Designing an antibody Fv against a VOC family protein from Nitrososphaerota

Target sequence: MPRISYLDFSAEDPERAVNFYNKVFGWQINKWEGPMEYWEIKTGEANELGIDGGLSKRDRIGQWITPFINVTSADQYTSKIEAGGGRIIQPKTAIPGIGYTLLFKDTESNTIGLFEENKNAK

Starting Fv, numbered sequentially along each chain: VH: QVQLQESGPGLVKPSETLSLTCTVSGSSLSQYPWHWVRQPPGKGLEGLGVITYSDLAFYNSALMSRVTISKDNSKSQVSLKMSSLTAADTAVYYCARDRGDFGLDVWGQGTTVTVSS VL: DIQMTQSPSSLSASLGDRVTISCSASQGISNDLNWYQQKPDGTVKLLIYYASNLESGVPSRFSGSGSGTDYTLTISSLQPEDIATYYCQQSFTYPATFGGGTKLEIK

Computed backbone of the complex, before any changes:
């Protein structure tokens, strides 16, 4: 049941992107109060069809939009990804109090994320 | 600061097995892939293989029957074994950390291996 | 394994010259291409990652460009400390493979 549940946008100018999506689509975009510069995107109510997301400043040329797949355990998928021809490009990393993220390249060089929710992540 | 240091024998006889160790300080071994790369005298860099985040290893196809890469997280060591050595295996051997989309960012200073009778 | 072809194999240029080095892959590598500098003492240093991103601490006279199979490293104004051998390397698939190198000398 791993599904895409989150889209992470990158932007050259995050405030410009925030204003664009709020004005055009009415998305609620709020700066996250966490340890990194990040904006949370709500695209609708929890009971509506849709995908929420986030936004951060682009930190390299070629960074674009990263879909995240929810998993119950990132560790269960790392060896499957590599054995299947993917490459882990950012290892499992804790977001304290929220969970773990991991980035990989699929066989087509698309950047895809895994997210494992875990309130005890340190 | 991350430091990588290769160590092993400087001189090895033909047909023997080379064993090299890369000792890593200042970095978690389990958080990155680790590469072995060699350079024969007067020639270019040749990748030998990588041990990945999930402990899978991928090898240069021309050498894969003779090369094994492993790691020991408790000792912070990445190891290279190469069997059936010939004079063509004379080279400087490097280890390097793989930073994913950000290149091989830290290299050891290299260790010279000479294969000679 | 992906074959990387680098040209020229050696290059002699004057201080202040603009220098270009070419790297070609046997298949598309989606900008998963890095450039390294190896000094005469054997020390290897990352210059450019993901085709065009400058590594921290590398002088801005270095730049990378390209896409698909064809990539270029440029030094806009050659300096004495740029005497080195330069290598491209693909990260698209394991194992990592390198170009043959370009030895850069100052005339």

All structures and binding effects here come from computation, and none is an experimental result.

Problem: With the starting Fv as the reference, what does glutamine in place of VL Phe92, in CDR-L3, do?

Solution: Predicted binding stays about the same, so the reference stands. Phenylalanine packs against target Ser109 and makes a backbone hydrogen bond to target Arg87. Glutamine instead hydrogen-bonds to Ser109, while VH Asp101 gains a salt bridge to Arg87. These exchanges may offset one another.

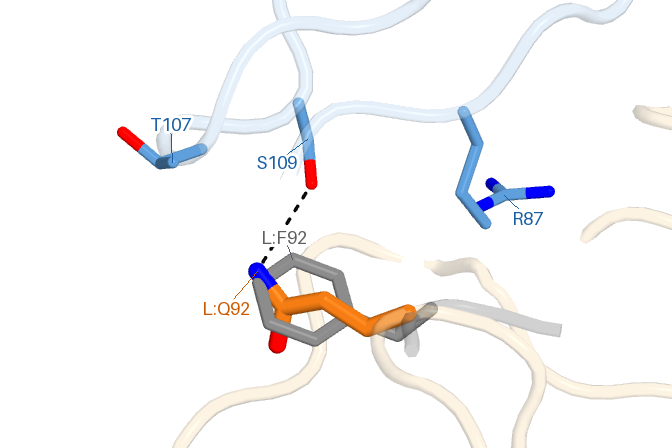
Glutamine (orange) in place of VL Phe92 (gray), with target Arg87, Thr107 and Ser109 (blue). Here and below, any dashes link polar atoms that lie close in one sampled model; the text goes by what most predictions agree on, which may be fewer bonds.

Problem: How does arginine in place of VH Tyr53, in CDR-H2, fare?

Solution: It is predicted to weaken binding greatly and is dropped. Tyrosine rests against target Ile88 and Pro91, whereas the arginine variant cannot be placed reliably. A charged side chain probably suits this nonpolar patch poorly.

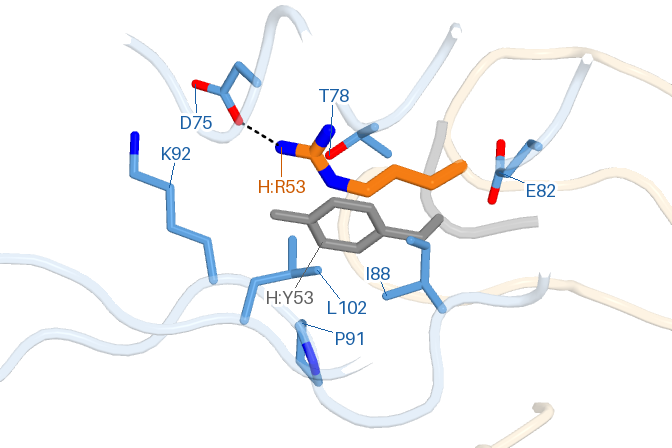
Arginine in place of VH Tyr53, with target residues including Ile88 and Pro91.

Problem: What follows from phenylalanine in place of the framework residue VL Tyr49?

Solution: Little change in binding is predicted, and tyrosine stays. It only grazes target Asp59 and Arg60, so its hydroxyl likely contributes little. Phenylalanine makes no lasting target contact, and VH Phe102 stops packing against Arg60.

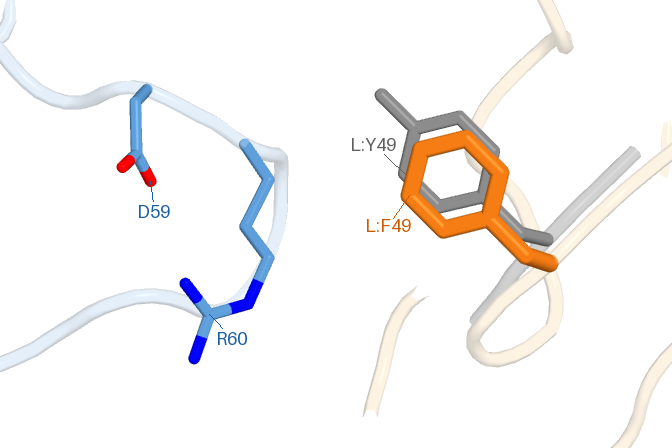
Phenylalanine in place of VL Tyr49, with target Asp59 and Arg60.

Problem: What about serine in place of VL Tyr94, in CDR-L3?

Solution: The model predicts weaker binding, so the edit is set aside. Tyrosine lies against target Arg87, and with serine the binding arrangement is uncertain. An aromatic ring offers arginine a broad surface that serine is presumably too small to supply.

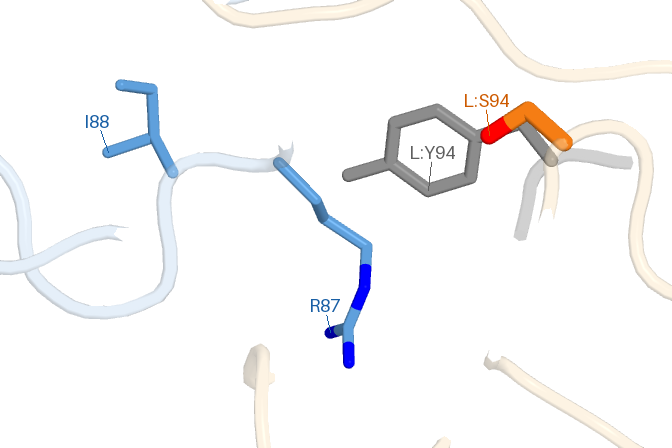
Serine in place of VL Tyr94, with target Arg87 and Ile88.

Problem: What happens with glycine in place of VH Asp101, in CDR-H3, and aspartate in place of VL Ser30, in CDR-L1?

Solution: The pair leaves predicted binding roughly level and is not kept. Glycine gives up salt bridges to target Arg60 and Lys105 and packing against target Ile89. VL Asp30 packs against and hydrogen-bonds to target Ser109, which serine only brushed. VH Gly100 gains a backbone hydrogen bond to target Arg87, and VH Phe102 moves from Arg60 to target Ile61 and Ile89, while VL Asp32 and Asn53 lose hydrogen bonds. This rearrangement may mask the cost of removing the charge.

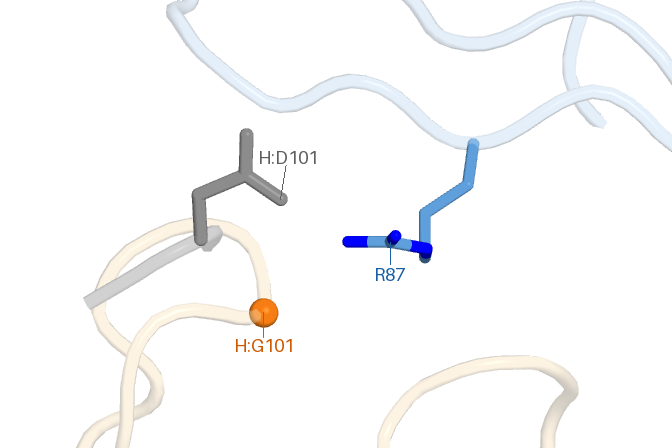
Glycine in place of VH Asp101, with the old binder laid onto the new pose and target Arg87 drawn.

Problem: How does glycine in place of VL Ser91, in CDR-L3, compare?

Solution: No real shift in binding is predicted, and serine remains. Both residues hydrogen-bond to target Arg87 through the backbone, which may explain the tolerance. Elsewhere, VH Asp101 gains a salt bridge to Arg87, while VL Asp32 and Asn53 lose hydrogen bonds.

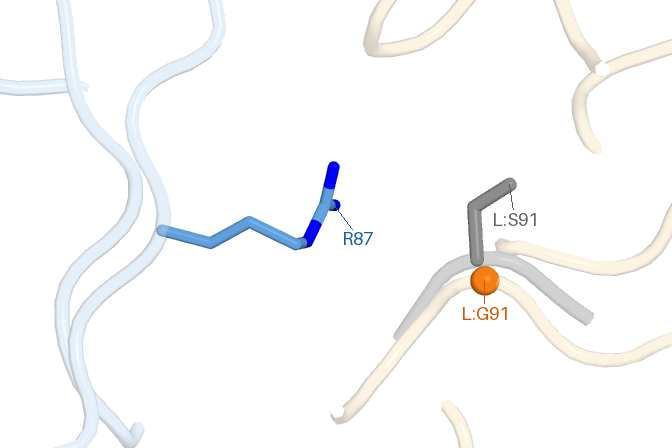
Glycine in place of VL Ser91, with target Arg87.

Problem: What comes of leucine in place of VH Thr52 and tryptophan in place of VH Tyr53, both in CDR-H2?

Solution: Together they are predicted to weaken binding sharply and are discarded. Threonine packs against and hydrogen-bonds to target Glu82, and tyrosine covers target Ile88 and Pro91. The variant has no dependable modelled position. Leucine lacks the hydroxyl and tryptophan may crowd the site, but their effects cannot be separated.

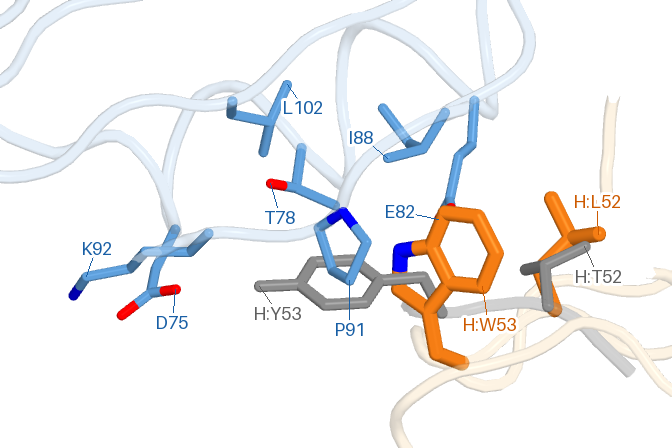
Leucine in place of VH Thr52 and tryptophan in place of VH Tyr53, with target residues including Glu82, Ile88 and Pro91.

Problem: What is the effect of arginine in place of VH Gln31, in CDR-H1, with tryptophan in place of VL Tyr50, in CDR-L2?

Solution: The pair is predicted to strengthen binding and becomes the reference. Arginine keeps glutamine's packing against target Pro91 and adds hydrogen bonds to target Thr93 and the backbone of target Lys92. Where tyrosine only skimmed the target, the larger tryptophan lies against its loop residues Arg60, Gly62 and Gln63. VH Asp101 loses its salt bridge to Arg60. Longer reach and a broader ring could both help, though neither is tested alone.

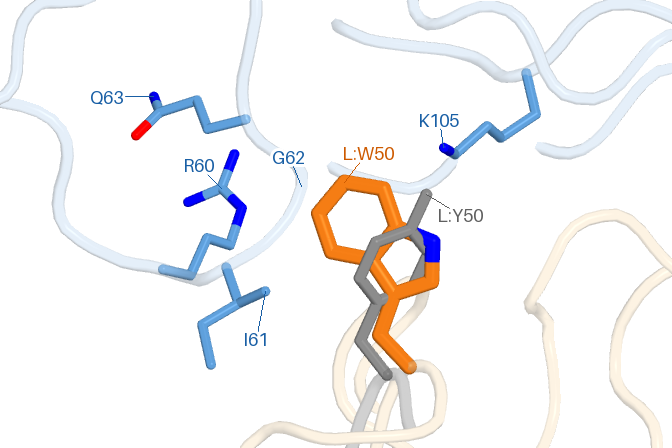
Tryptophan in place of VL Tyr50, with target Arg60, Ile61, Gly62, Gln63 and Lys105.

Problem: How does histidine in place of VL Asp32, in CDR-L1, perform?

Solution: Much weaker binding is predicted, so aspartate stays. It forms a salt bridge with target Arg87 and a hydrogen bond to target Ser109, while the histidine variant yields no trustworthy complex. Losing the negative charge beside Arg87 is a likely cause.

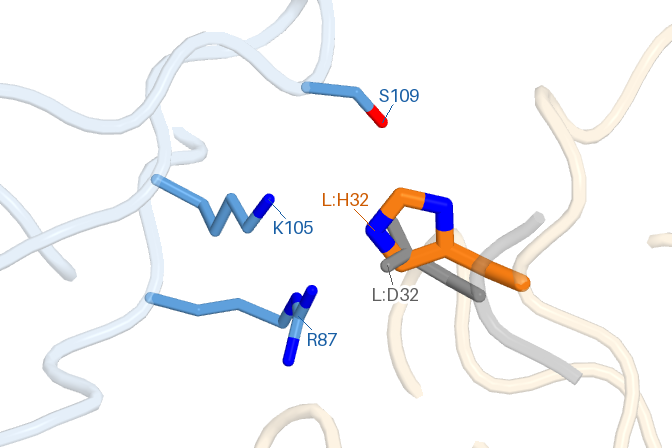
Histidine in place of VL Asp32, with target Arg87, Lys105 and Ser109.

Problem: What does valine in place of VH Tyr53 do?

Solution: It is predicted to strengthen binding and joins the reference. Tyrosine here packs against target Thr78, Ile88 and Pro91. Valine keeps the first two and adds a backbone hydrogen bond to target Glu82, while VH Tyr32 takes up Pro91. VH Arg31 loses its bond to target Thr93, and VH Asp101 leaves target Ile89. A compact nonpolar residue may let the loop sit closer, consistent with the poor predictions for the arginine and tryptophan variants.

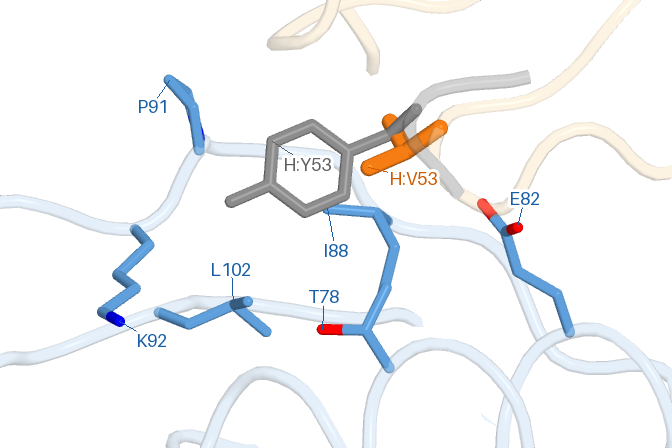
Valine in place of VH Tyr53, with target residues including Thr78, Glu82, Ile88 and Pro91.

Problem: What about glutamate in place of VH Phe102, in CDR-H3?

Solution: Predicted binding strengthens, and the edit enters the reference. Phenylalanine packs against target Arg60, whereas glutamate forms a salt bridge with it, so the opposite charge seems the better partner. VH Arg31 also regains target Thr93, VH Asp101 packs against target Ile89 and Lys105, and VH Tyr32 leaves target Pro91.

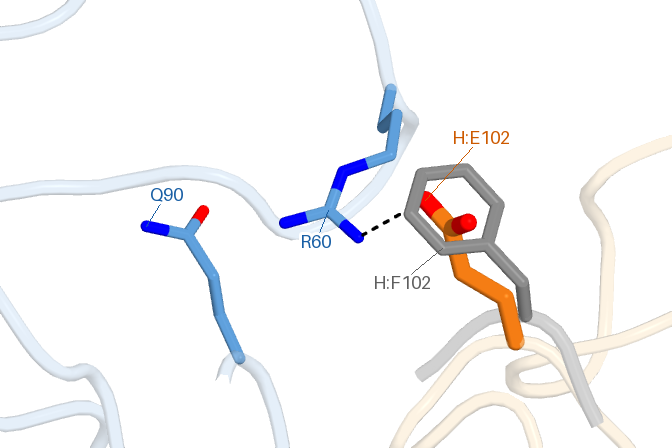
Glutamate in place of VH Phe102, with target Arg60 and Gln90.

Problem: How does tyrosine in place of VH Arg99, in CDR-H3, fare?

Solution: Binding is predicted to be essentially unchanged, and the reference holds. Either residue makes only glancing contact with target Ile89. VH Tyr32 returns to target Pro91, while VH Arg31 loses target Thr93 and VH Asp101 loses target Lys105. The contacts do not explain why those losses cost so little.

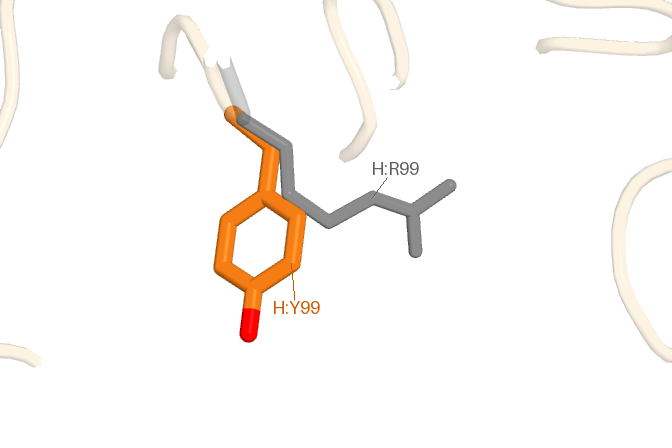
Tyrosine in place of VH Arg99, with no target residue near enough to draw.

Problem: What follows from asparagine in place of VH Arg31 and alanine in place of VH Gly100, in CDR-H3?

Solution: The combination is predicted to weaken binding substantially and is not adopted. The shorter asparagine still packs against target Pro91 but lacks arginine's hydrogen bonds to target Lys92 and Thr93. Alanine presses against target Ile89, which glycine only brushed, and may constrain the loop. Either edit could be responsible.

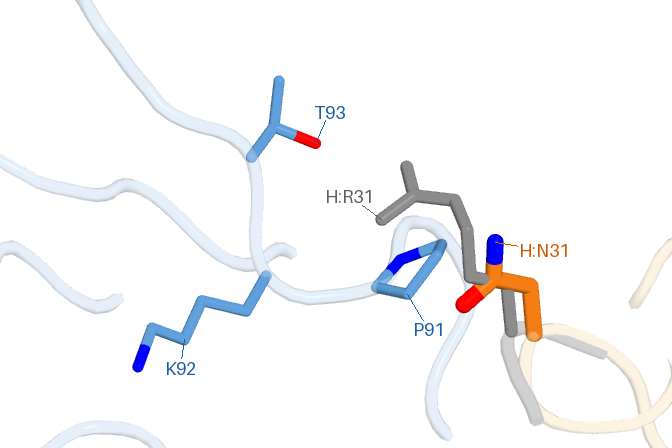
Asparagine in place of VH Arg31, with target Pro91, Lys92 and Thr93.

Problem: What happens with tryptophan in place of VL Ser52 and tyrosine in place of VL Asn53, both in CDR-L2?

Solution: Far weaker binding is predicted, so neither is kept. Serine grazes target Ile61, and tryptophan finds no stable contact. Tyrosine retains asparagine's packing against Ile61 but loses its hydrogen bond to that residue's backbone and its contact with target Arg60. VL Trp50 also leaves target Arg60 and Gly62, suggesting that the added bulk disturbs the loop's fit.

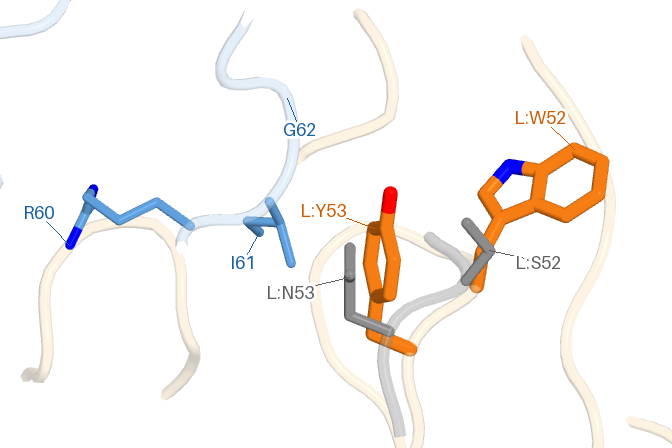
Tryptophan in place of VL Ser52 and tyrosine in place of VL Asn53, with target Arg60, Ile61 and Gly62.

The best design carries VH Arg31, Val53 and Glu102 with VL Trp50. It is predicted to bind far more strongly than the starting Fv, with a confidently modelled interface.

Its sequence is: VH: QVQLQESGPGLVKPSETLSLTCTVSGSSLSRYPWHWVRQPPGKGLEGLGVITVSDLAFYNSALMSRVTISKDNSKSQVSLKMSSLTAADTAVYYCARDRGDEGLDVWGQGTTVTVSS VL: DIQMTQSPSSLSASLGDRVTISCSASQGISNDLNWYQQKPDGTVKLLIYWASNLESGVPSRFSGSGSGTDYTLTISSLQPEDIATYYCQQSFTYPATFGGGTKLEIK

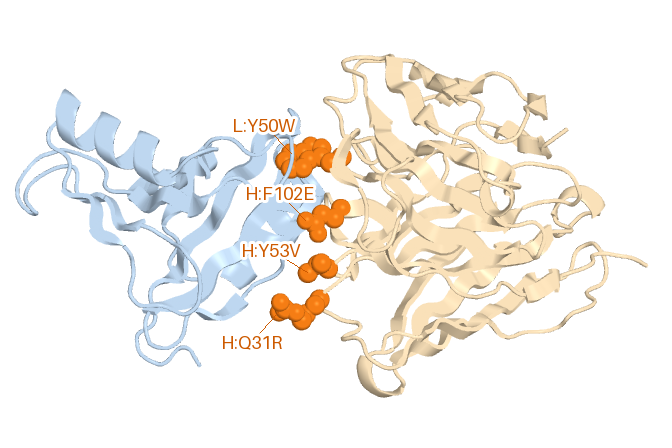
The whole final complex, with the target pale blue, the binder pale orange and side chains that differ from the start as orange spheres.

For this target, the predictions favor acidic side chains facing its basic residues: VL Asp32 at Arg87, VH Glu102 at Arg60, and VH Asp101 at Arg60 and Lys105, although the last is replaceable in one paired variant. They favor aromatic rings at VL 94, against target Arg87, and VL 50, against the target's Arg60 to Gln63 loop. VH 53 suits a compact nonpolar residue beside target Ile88. Along the target helix, VH Thr52 and Ser54 supply hydroxyls to Glu82, with VH Leu56 packing alongside. Long polar reach at VH 31 and a small hydrogen-bonding residue at VL 53 also appear useful, though these, like VL Trp50 and VH Thr52, are tested only in pairs.

The predictions argue against arginine at VH 53, histidine at VL 32, serine at VL 94, paired bulky edits at positions 52 and 53 of either chain, and shortening VH 31 while enlarging VH 100. The edits tried at VL 49, 91 and 92 and VH 99 make little predicted difference.